The binder covered a patch of 5-formyltetrahydrofolate cyclo-ligase from Gammaproteobacteria that was formed largely by loops, with contributions from a strand and short stretches of helix. Aromatic, aliphatic and proline side chains lay there alongside a histidine and a pair of arginines, and the 94-residue minibinder faced them with its first two helices.

Target sequence: MSSSDSSTSPDTSLSPTTASRQQIRQAVRQHRRLLTPEQQALFAQQACERVMAHPKIIRAESVAVFLSFDGELDTSPLIQQLWQQGKRVYLPVLHPFRAGHLLFLRYAPDTELVRNRLKIMEPRLDVRQVLPLPQLDILLTPLVAFDHQGQRLGMGGGFYDRTLQYRNQMSRGPYPIGLAHDCQQVDALPVESWDIPLPEIITPSRHWQWSTR

Starting binder sequence: MDLRKVKRELLRMILALQIQLLKFHRELKKSGKIDDEIRKILEEIFDKLLDIRYEILTKKLNEEQIEKYRKKIEEFEKIFEELKEKYRRRKEEQ

The predicted pose of the binder on its target:
């Protein structure tokens, strides 16, 4: 443990908690990069099977997913299965005006993908394809790291934390399920006030559940 | 009144306005003139139009409700025109 959870000072480059979180991100990303293409393919299929068997996924009509970036779990098999089961699939798009926020756009086989300012692929913004957040049934949530208590560490931009905070404030919105590799589990995560823990996380080998969420 | 025809008209108005908001935002970024006041107005109009569009597509709306949405869209158009004029004046003062 490298830091306390004391309050931050304005305009400092990094607090002890922020530095610890960045170090964890780096370590997990390095470990994840050691996965071979064969392991990635196997783990993608295993996670897909677990997701598709989930009762909430079976009942869902609208599911938000993410496209794999930088060694993340490959979601391509899952997206294909969701389409085959008649589900409407959505991908995150950076909000054009509200920094740090996401829109969710319909993703179909003919959807044009473009690279956003974060160098992540997203659907070309077509306002006709946006689904309001309260209308999403499921949000498959990316993460860099998670712990035994369901704490989640994201990329550092707070995009999904803001999405989940909206759900909590409005008592409406998608049910979140984390989706990650097994190697992204850590012993304990330092917590920030804006972190939203997840009720469930699916990895290739395990379905993690926290009954009170 | 043909409510389907009116709904299609409102959807065209919404789309046209949102396209104009995005175009204006790109122009401001290119010129380096974007500020927080302008951004907040654009984002509020854009987001409210997304909600109105969804309601028009998914809800059974009567004539009074449709007219309420028309007036709201027209109000957003007026606000946007005023915003564009404010930007033109500020640009000329430089």
């Amino acid at each position: 443990m490298s830091s306390s959870d004391s309050s931050t000072s304005p305009d400092t480059s990094l607090s002890p908690t922020t530095a610890s979180r960045q170090q964890i991100r780096q370590a997990v990303r390095q470990h994840r990069r050691l996965l071979t293409p064969e392991q990635q393919a196997l783990f993608a299929q295993q996670a897909c099977e677990r997701v598709m068997a989930h009762p909430k996924i079976i009942r869902a009509e609208s599911v938000a997913v993410f496209l794999s970036f930088d060694g993340e779990l490959d979601t391509s098999p899952l997206i294909q299965q969701l389409w085959q089961q008649g589900k409407r699939v959505y991908l995150p798009v950076l909000h054009p005006f509200r920094a740090g926020h996401l829109l969710f756009l319909r993703y179909a086989p003919d959807t044009e993908l473009v690279r956003n300012r974060l160098k992540i692929m997203e659907p070309r913004l077509d306002v006709r394809q946006v689904l309001p957040l309260p209308q999403l049934d499921i949000l498959l949530t990316p993460l860099v790291a998670f712990d035994h208590q369901g704490q989640r560490l994201g990329m550092g931009g707070g995009f999904y934390d803001r999405t989940l905070q909206y759900r909590n404030q409005m008592s409406r919105g998608p049910y979140p399920i984390g989706l990650a590799h097994d190697c992204q589990q850590v012993d304990a995560l330092p917590v920030e006030s804006w972190d939203i823990p997840l009720p469930e996380i699916i990895t290739p080998s395990r379905h993690w559940q926290w009954s009170t969420r | 009144m043909d409510l389907r025809k009116v709904k299609r008209e409102l959807l065209r108005m919404i789309l046209a306005l949102q396209i104009q908001l995005l175009k204006f935002h790109r122009e401001l970024k290119k010129s380096g003139k974007i500020d927080d006041e302008i951004r907040k107005i654009l984002e509020e109009i854009f987001d409210k139009l997304l909600d109105i569009r969804y309601e028009i597509l998914t809800k059974k709306l009567n004539e009074e409700q449709i007219e309420k949405y028309r007036k709201k869209i027209e109000e957003f158009e007026k606000i946007f025109e005023e915003l564009k004029e404010k930007y033109r004046r500020r640009k000329e003062e430089q």

All structures and effects described here were computed for the binding interface, and none was measured. Residues numbered 95 or higher belong to the target, and lower numbers to the binder.

In the starting model, binder Leu22, His25, Leu42, Glu43 and Phe46 gathered around target Phe97, with Phe46 also reaching His95, Pro96, Leu103 and Val127. Binder Glu43 and Asp47 formed salt bridges with target Arg98. Further along, Leu15 and Arg53 met target Arg128, Gln18 lay against Val127, Leu50 against Val130, and Tyr54 against Pro132 and Gln135. Each mutant was made from, and compared with, the best design so far, here called the baseline.

The first mutant, Leu21 to Ile with Glu43 to Phe, was predicted to bind worse. Ile21 made fuller contact with target Phe97, and Phe43 added His95 to its neighbours but gave up the salt bridge to Arg98. Meanwhile binder Leu42 lost Phe97, and Phe46 lost Pro96 and Leu103, suggesting that the new side chains disturbed the existing packing.

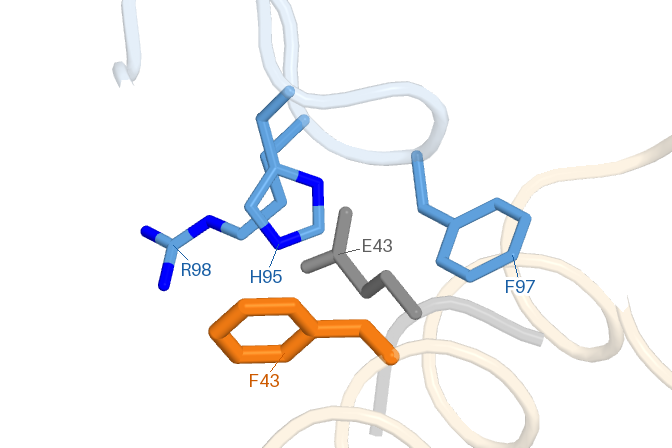
Glu43 to Phe beside target His95, Phe97 and Arg98, with the old side chain gray, the new one orange and the target blue. Each close-up shows one of several predicted models, with close polar atoms joined by dashes; a bond that most other predictions lack is treated as absent in the text.

With Ile14 to Ala and Leu15 to Tyr, the modelled interaction got stronger. Position 14 had no stable contact in either form. Leu15 had met only target Arg128, whereas Tyr15 covered Val127 as well, plausibly because a broad ring can span both a nonpolar side chain and an arginine. This mutant became the baseline.

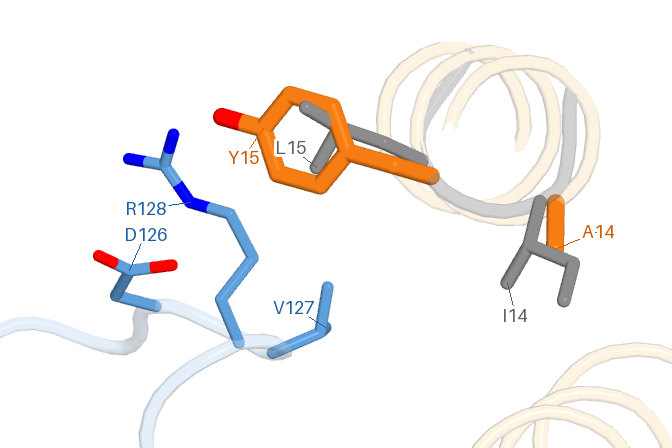
Leu15 to Tyr and Ile14 to Ala, with target Asp126, Val127 and Arg128.

Changing Leu22 to Phe and Arg53 to Gln was predicted to be strongly deleterious. The binder could no longer be placed reliably, so the new contacts were unknown. Leu22 had fitted against target Pro96, Phe97 and Leu125, where a rigid ring may have been too bulky, and Arg53 had rested on Arg128.

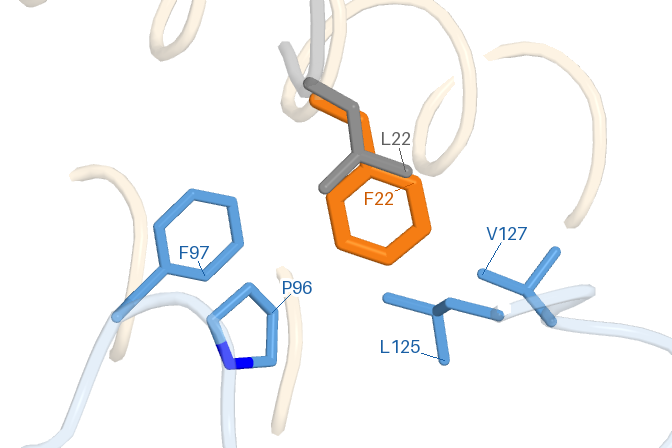
Leu22 to Phe, with target Pro96, Phe97, Leu125 and Val127.

Leu22 to Met, paired with Leu50 to Gln, was expected to reduce affinity greatly. Met22 kept target Phe97 and Leu125 but exchanged Pro96 for Val127. The polar Gln50 only grazed Val127 and Val130, whereas leucine had sat firmly on Val130. Either loss of nonpolar contact could have contributed.

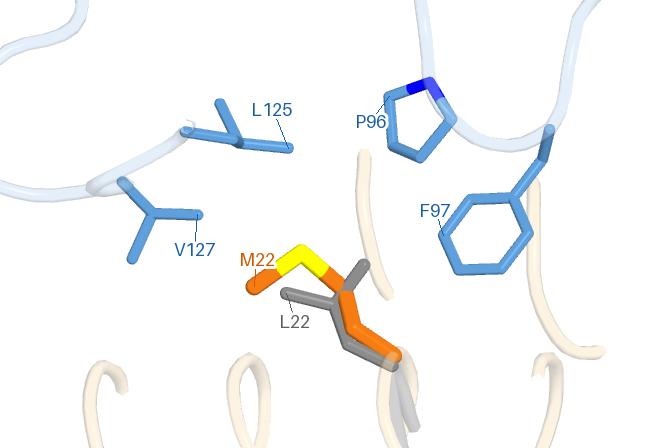
Leu22 to Met among target Pro96, Phe97, Leu125 and Val127.

The combination of Tyr15 to His and Glu43 to Met was predicted to be neutral, and the baseline stood. The smaller His15 retained target Arg128 but not Val127. Met43 still lay against Phe97 and Arg98 without a salt bridge, so that charge pair appeared dispensable, although opposing effects of the two substitutions could have cancelled.

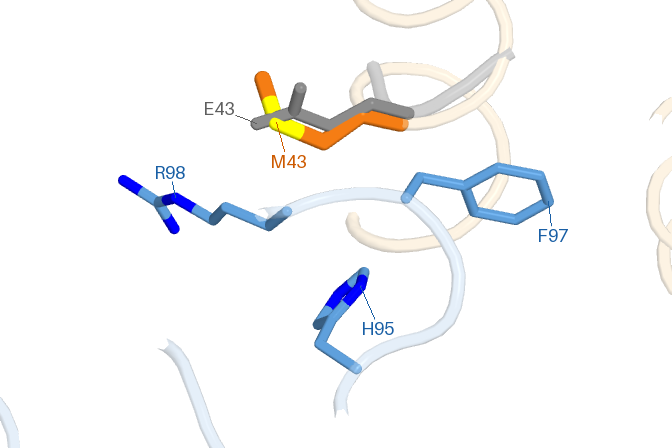
Glu43 to Met near target His95, Phe97 and Arg98.

A mutant carrying Glu43 to Arg and Phe46 to Leu was predicted to bind far worse. It yielded no trustworthy complex. Arginine would have brought a positive charge beside target Arg98, while leucine probably could not cover the surface that the ring of Phe46 had spanned, from His95 to Val127.

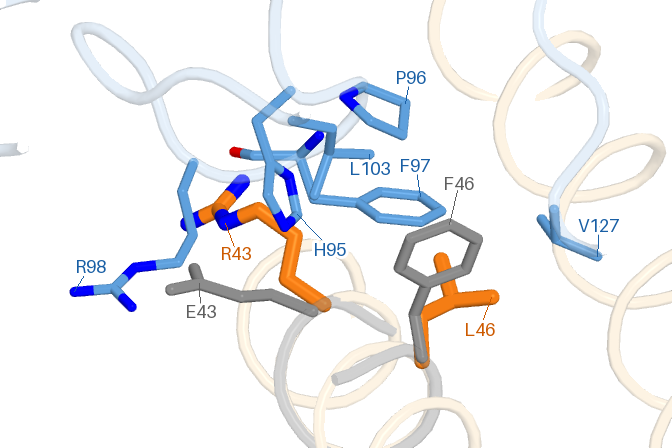
Phe46 to Leu and Glu43 to Arg, laid onto the earlier design's pose, with target His95, Pro96, Phe97, Arg98, Leu103 and Val127.

Gln18 to Phe together with Leu21 to Met was expected to enhance affinity. Position 18 still faced target Val127, now with a nonpolar ring better suited to valine, and Met21 reached Phe97, which leucine had only brushed. Binder Arg53 also recovered a hydrogen bond to the Arg128 backbone that had been present in the starting model. The shares of these changes could not be separated, and both substitutions were carried forward.

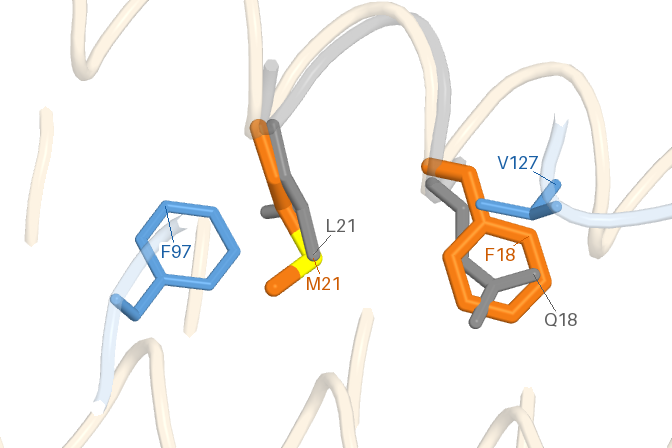
Gln18 to Phe and Leu21 to Met, with target Phe97 and Val127.

The modelled interaction became much weaker with Leu42 to Ile and Phe46 to Trp. Ile42 stayed on target Phe97, but Trp46 lost Leu103 while keeping its other neighbours, and binder Met21 came away from Phe97. The larger indole may have been unable to seat itself as the phenyl ring had.

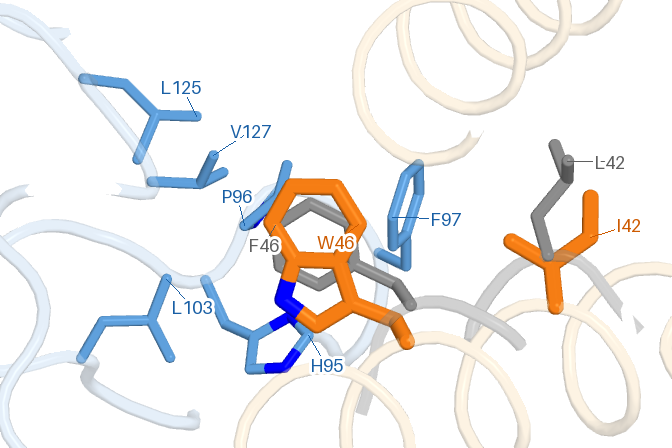
Phe46 to Trp and Leu42 to Ile, with target His95, Pro96, Phe97, Leu103, Leu125 and Val127.

Substituting Leu42 to Val and Arg53 to Glu was predicted to be highly deleterious. No dependable binding arrangement emerged. Valine would have had less reach toward target Phe97. Glutamate might seem a natural partner for Arg128, but Arg53 had donated its hydrogen bond to that residue's backbone, something a carboxylate cannot do.

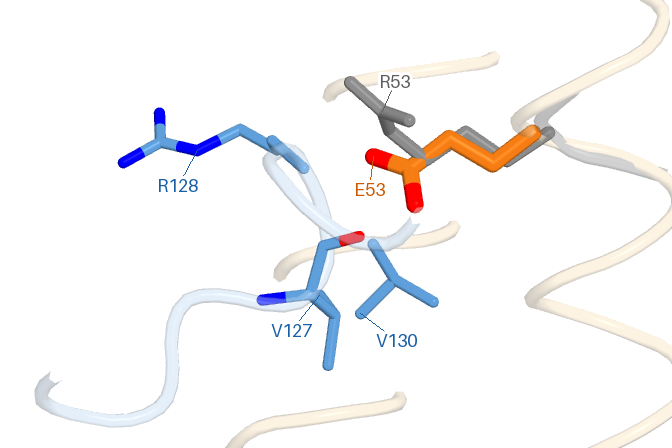
Arg53 to Glu beside target Val127, Arg128 and Val130.

For Leu42 to Arg with Phe46 to Tyr, a large drop in affinity was expected. The binder's position was again unresolved. Both original side chains had made nonpolar contact with target Phe97, and a charge or a hydroxyl would presumably have been costly to bury there.

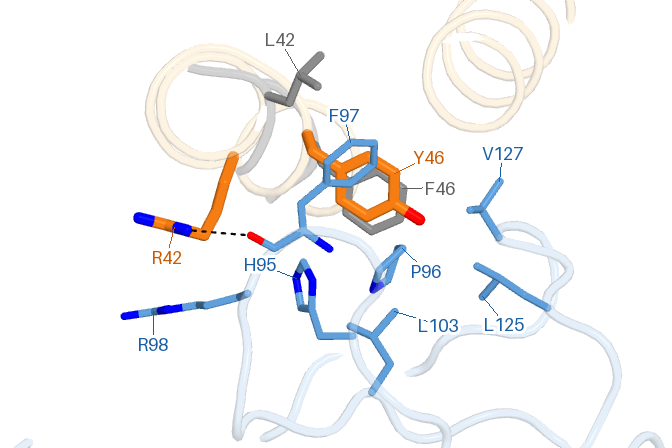
Phe46 to Tyr and Leu42 to Arg, with target His95, Pro96, Phe97, Arg98 and Leu103.

Tyr15 to Arg and Arg53 to Lys together made the modelled interaction far weaker. Arg15 lost target Val127 and placed its positive charge close to Arg128. Lys53 moved both its packing and its backbone hydrogen bond from Arg128 to Val127, so preserving the charge did not preserve the contact.

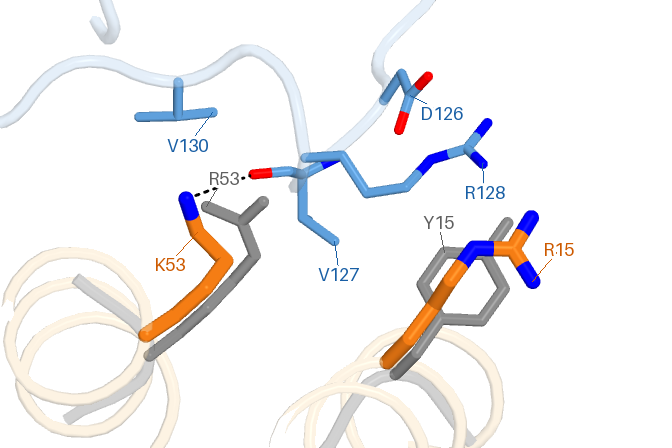
Arg53 to Lys and Tyr15 to Arg, with target Asp126, Val127, Arg128 and Val130.

The mutant with Tyr15 to Phe and Phe46 to Ile was predicted to bind much worse. Its model was too uncertain to read for contacts. Position 15 lost only a hydroxyl, and had earlier accepted histidine, so the likelier cause was the exchange of the flat ring at 46 for a shorter, branched side chain.

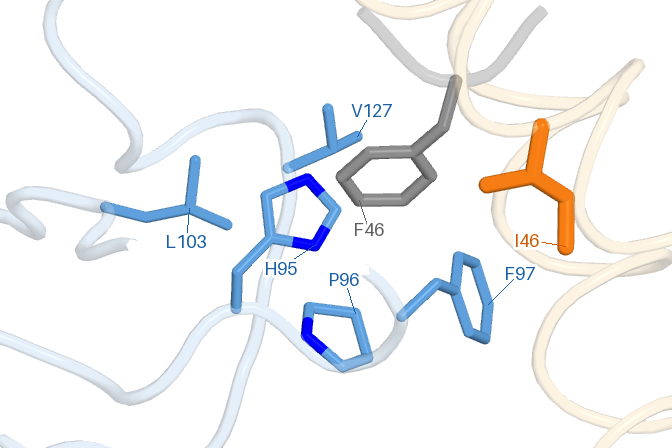
Phe46 to Ile among target His95, Pro96, Phe97, Leu103 and Val127.

Leu22 to Asn with Glu43 to Tyr was expected to reduce affinity. The polar Asn22 lost target Leu125 and only skimmed Pro96 and Phe97. Tyr43 kept its packing and replaced the salt bridge to Arg98 with a hydrogen bond, which apparently did not make up for the thinner nonpolar contact.

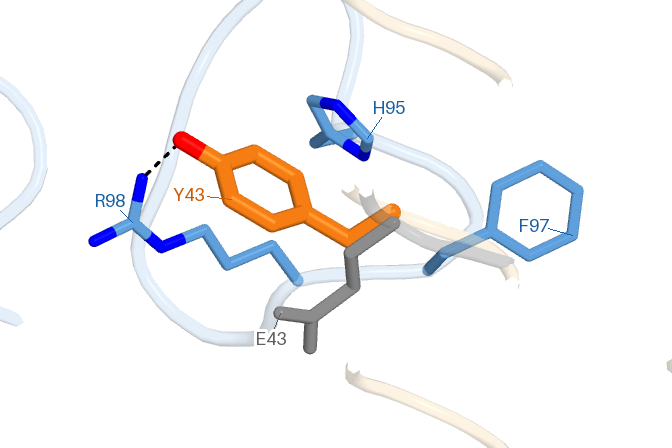
Glu43 to Tyr near target His95, Phe97 and Arg98.

Predicted binding fell sharply with Phe46 to Gln and Arg53 to His. No credible placement was found. Glutamine would have put an amide into the largely nonpolar site around target Pro96, Leu103 and Val127, and histidine probably lacked the length to reach the Arg128 backbone.

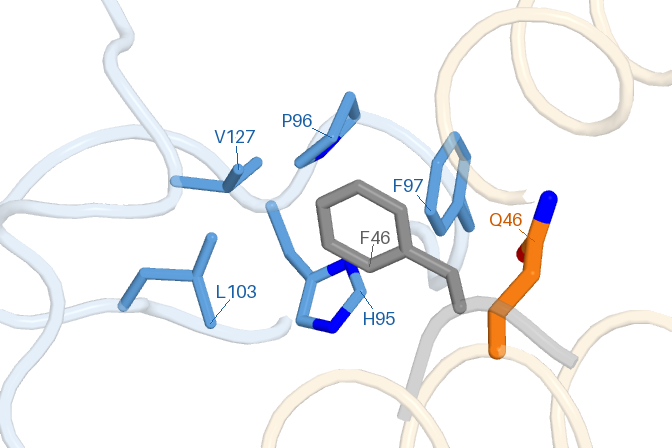
Phe46 to Gln, with target His95, Pro96, Phe97, Leu103 and Val127.

The pair His25 to Gln and Arg39 to His was predicted to be deleterious. Gln25 stayed against target Phe97 and added a hydrogen bond to the Pro96 backbone, while His39 lost the faint contact that arginine had made with Phe97. These small changes did not readily explain the result.

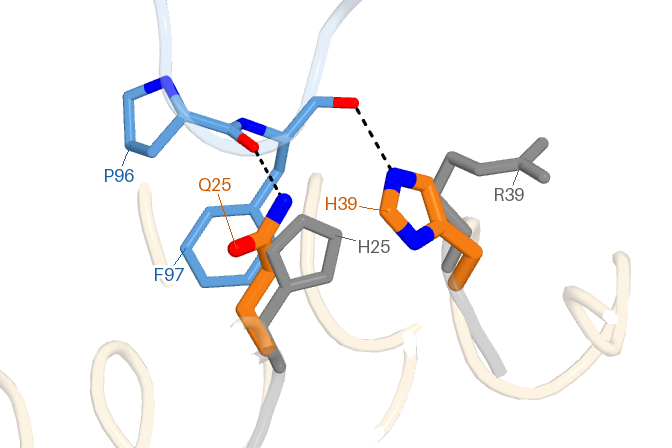
His25 to Gln and Arg39 to His, with target Pro96 and Phe97.

Lys29 to Val with Glu43 to Ala was predicted to be beneficial. Neither residue at 29 contacted the target consistently. Ala43 still touched target Phe97 and Arg98 but had no salt bridge, and binder Met21 slipped off Phe97, so the contacts offered no clear reason for the gain. Alanine favors helices and may have fitted comfortably while Asp47 continued to pair with Arg98. The mutant was adopted as the baseline.

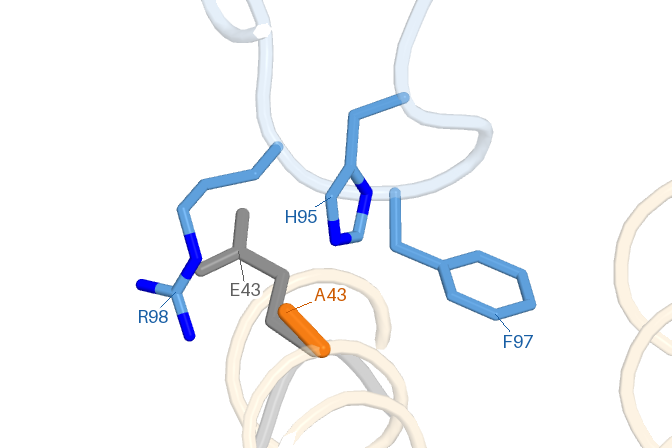
Glu43 to Ala beside target His95, Phe97 and Arg98.

His25 to Lys and Glu44 to Asp left the modelled interaction essentially unchanged, and were not retained. Lys25 kept target Phe97 and bonded to the Pro96 backbone, Asp44 formed a salt bridge with Arg98, which glutamate had scarcely reached, and Met21 returned to Phe97. The new polar contacts may have repaid little more than the cost of displacing water.

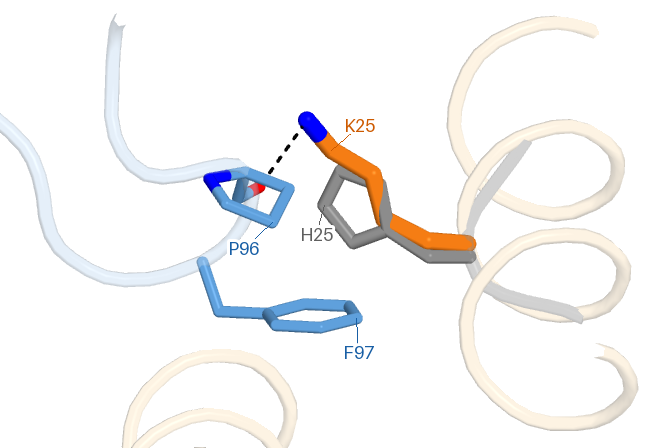
His25 to Lys, with target Pro96 and Phe97.

With Leu57 to Lys and Lys86 to Glu, the design was predicted to bind about as well as before. Neither position, in the second and third helices respectively, engaged the target in either form, though binder Met21 again met Phe97. The baseline was kept.

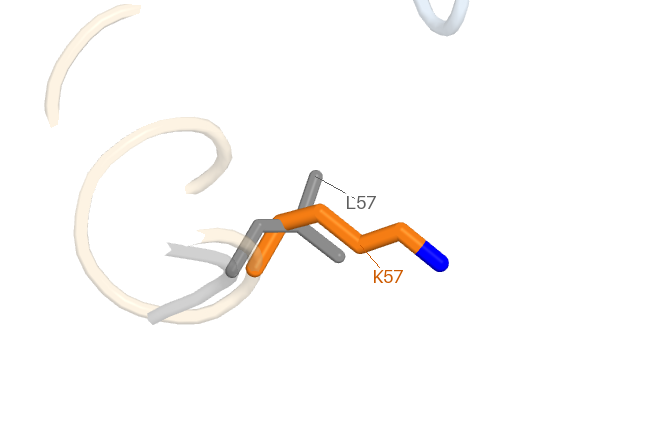
Leu57 to Lys, with no target residue close enough to be drawn.

The best design thus carried Ala14, Tyr15, Phe18, Met21, Val29 and Ala43. It was predicted to bind far better than the starting design, with a confidently modelled interface.

Final binder sequence: MDLRKVKRELLRMAYALFIQMLKFHRELVKSGKIDDEIRKILAEIFDKLLDIRYEILTKKLNEEQIEKYRKKIEEFEKIFEELKEKYRRRKEEQ

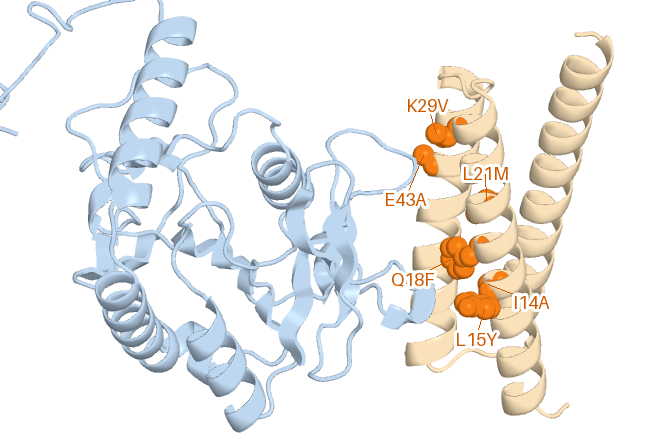
The whole final complex, with the target pale blue, the binder pale orange and the side chains that differ from the start as orange spheres.

On this target, the predictions favored close nonpolar packing around Phe97 and Val127, supplied by phenylalanine at binder position 46 and leucines at 22, 42 and 50, together with arginine at 53 to bond to the Arg128 backbone. Every mutant that altered one of these was predicted to bind worse, with the most consistent large losses at 46 and 53. Because substitutions always came in pairs, individual credit remained an inference, especially at 42 and 50. Asp47, which held target His95 and Arg98, and Tyr54, which held Pro132 and Gln135, persisted but were never varied.

The predictions also favored aromatic rings at 15 and 18 over target Val127, and alanine at 43, each introduced with a partner substitution. They argued against resizing the central nonpolar side chains or making them polar, against aromatic rings at 43, and against new positive charges beside target Arg98 or Arg128. Extra hydrogen bonds and salt bridges from positions 25 and 44 brought no predicted gain.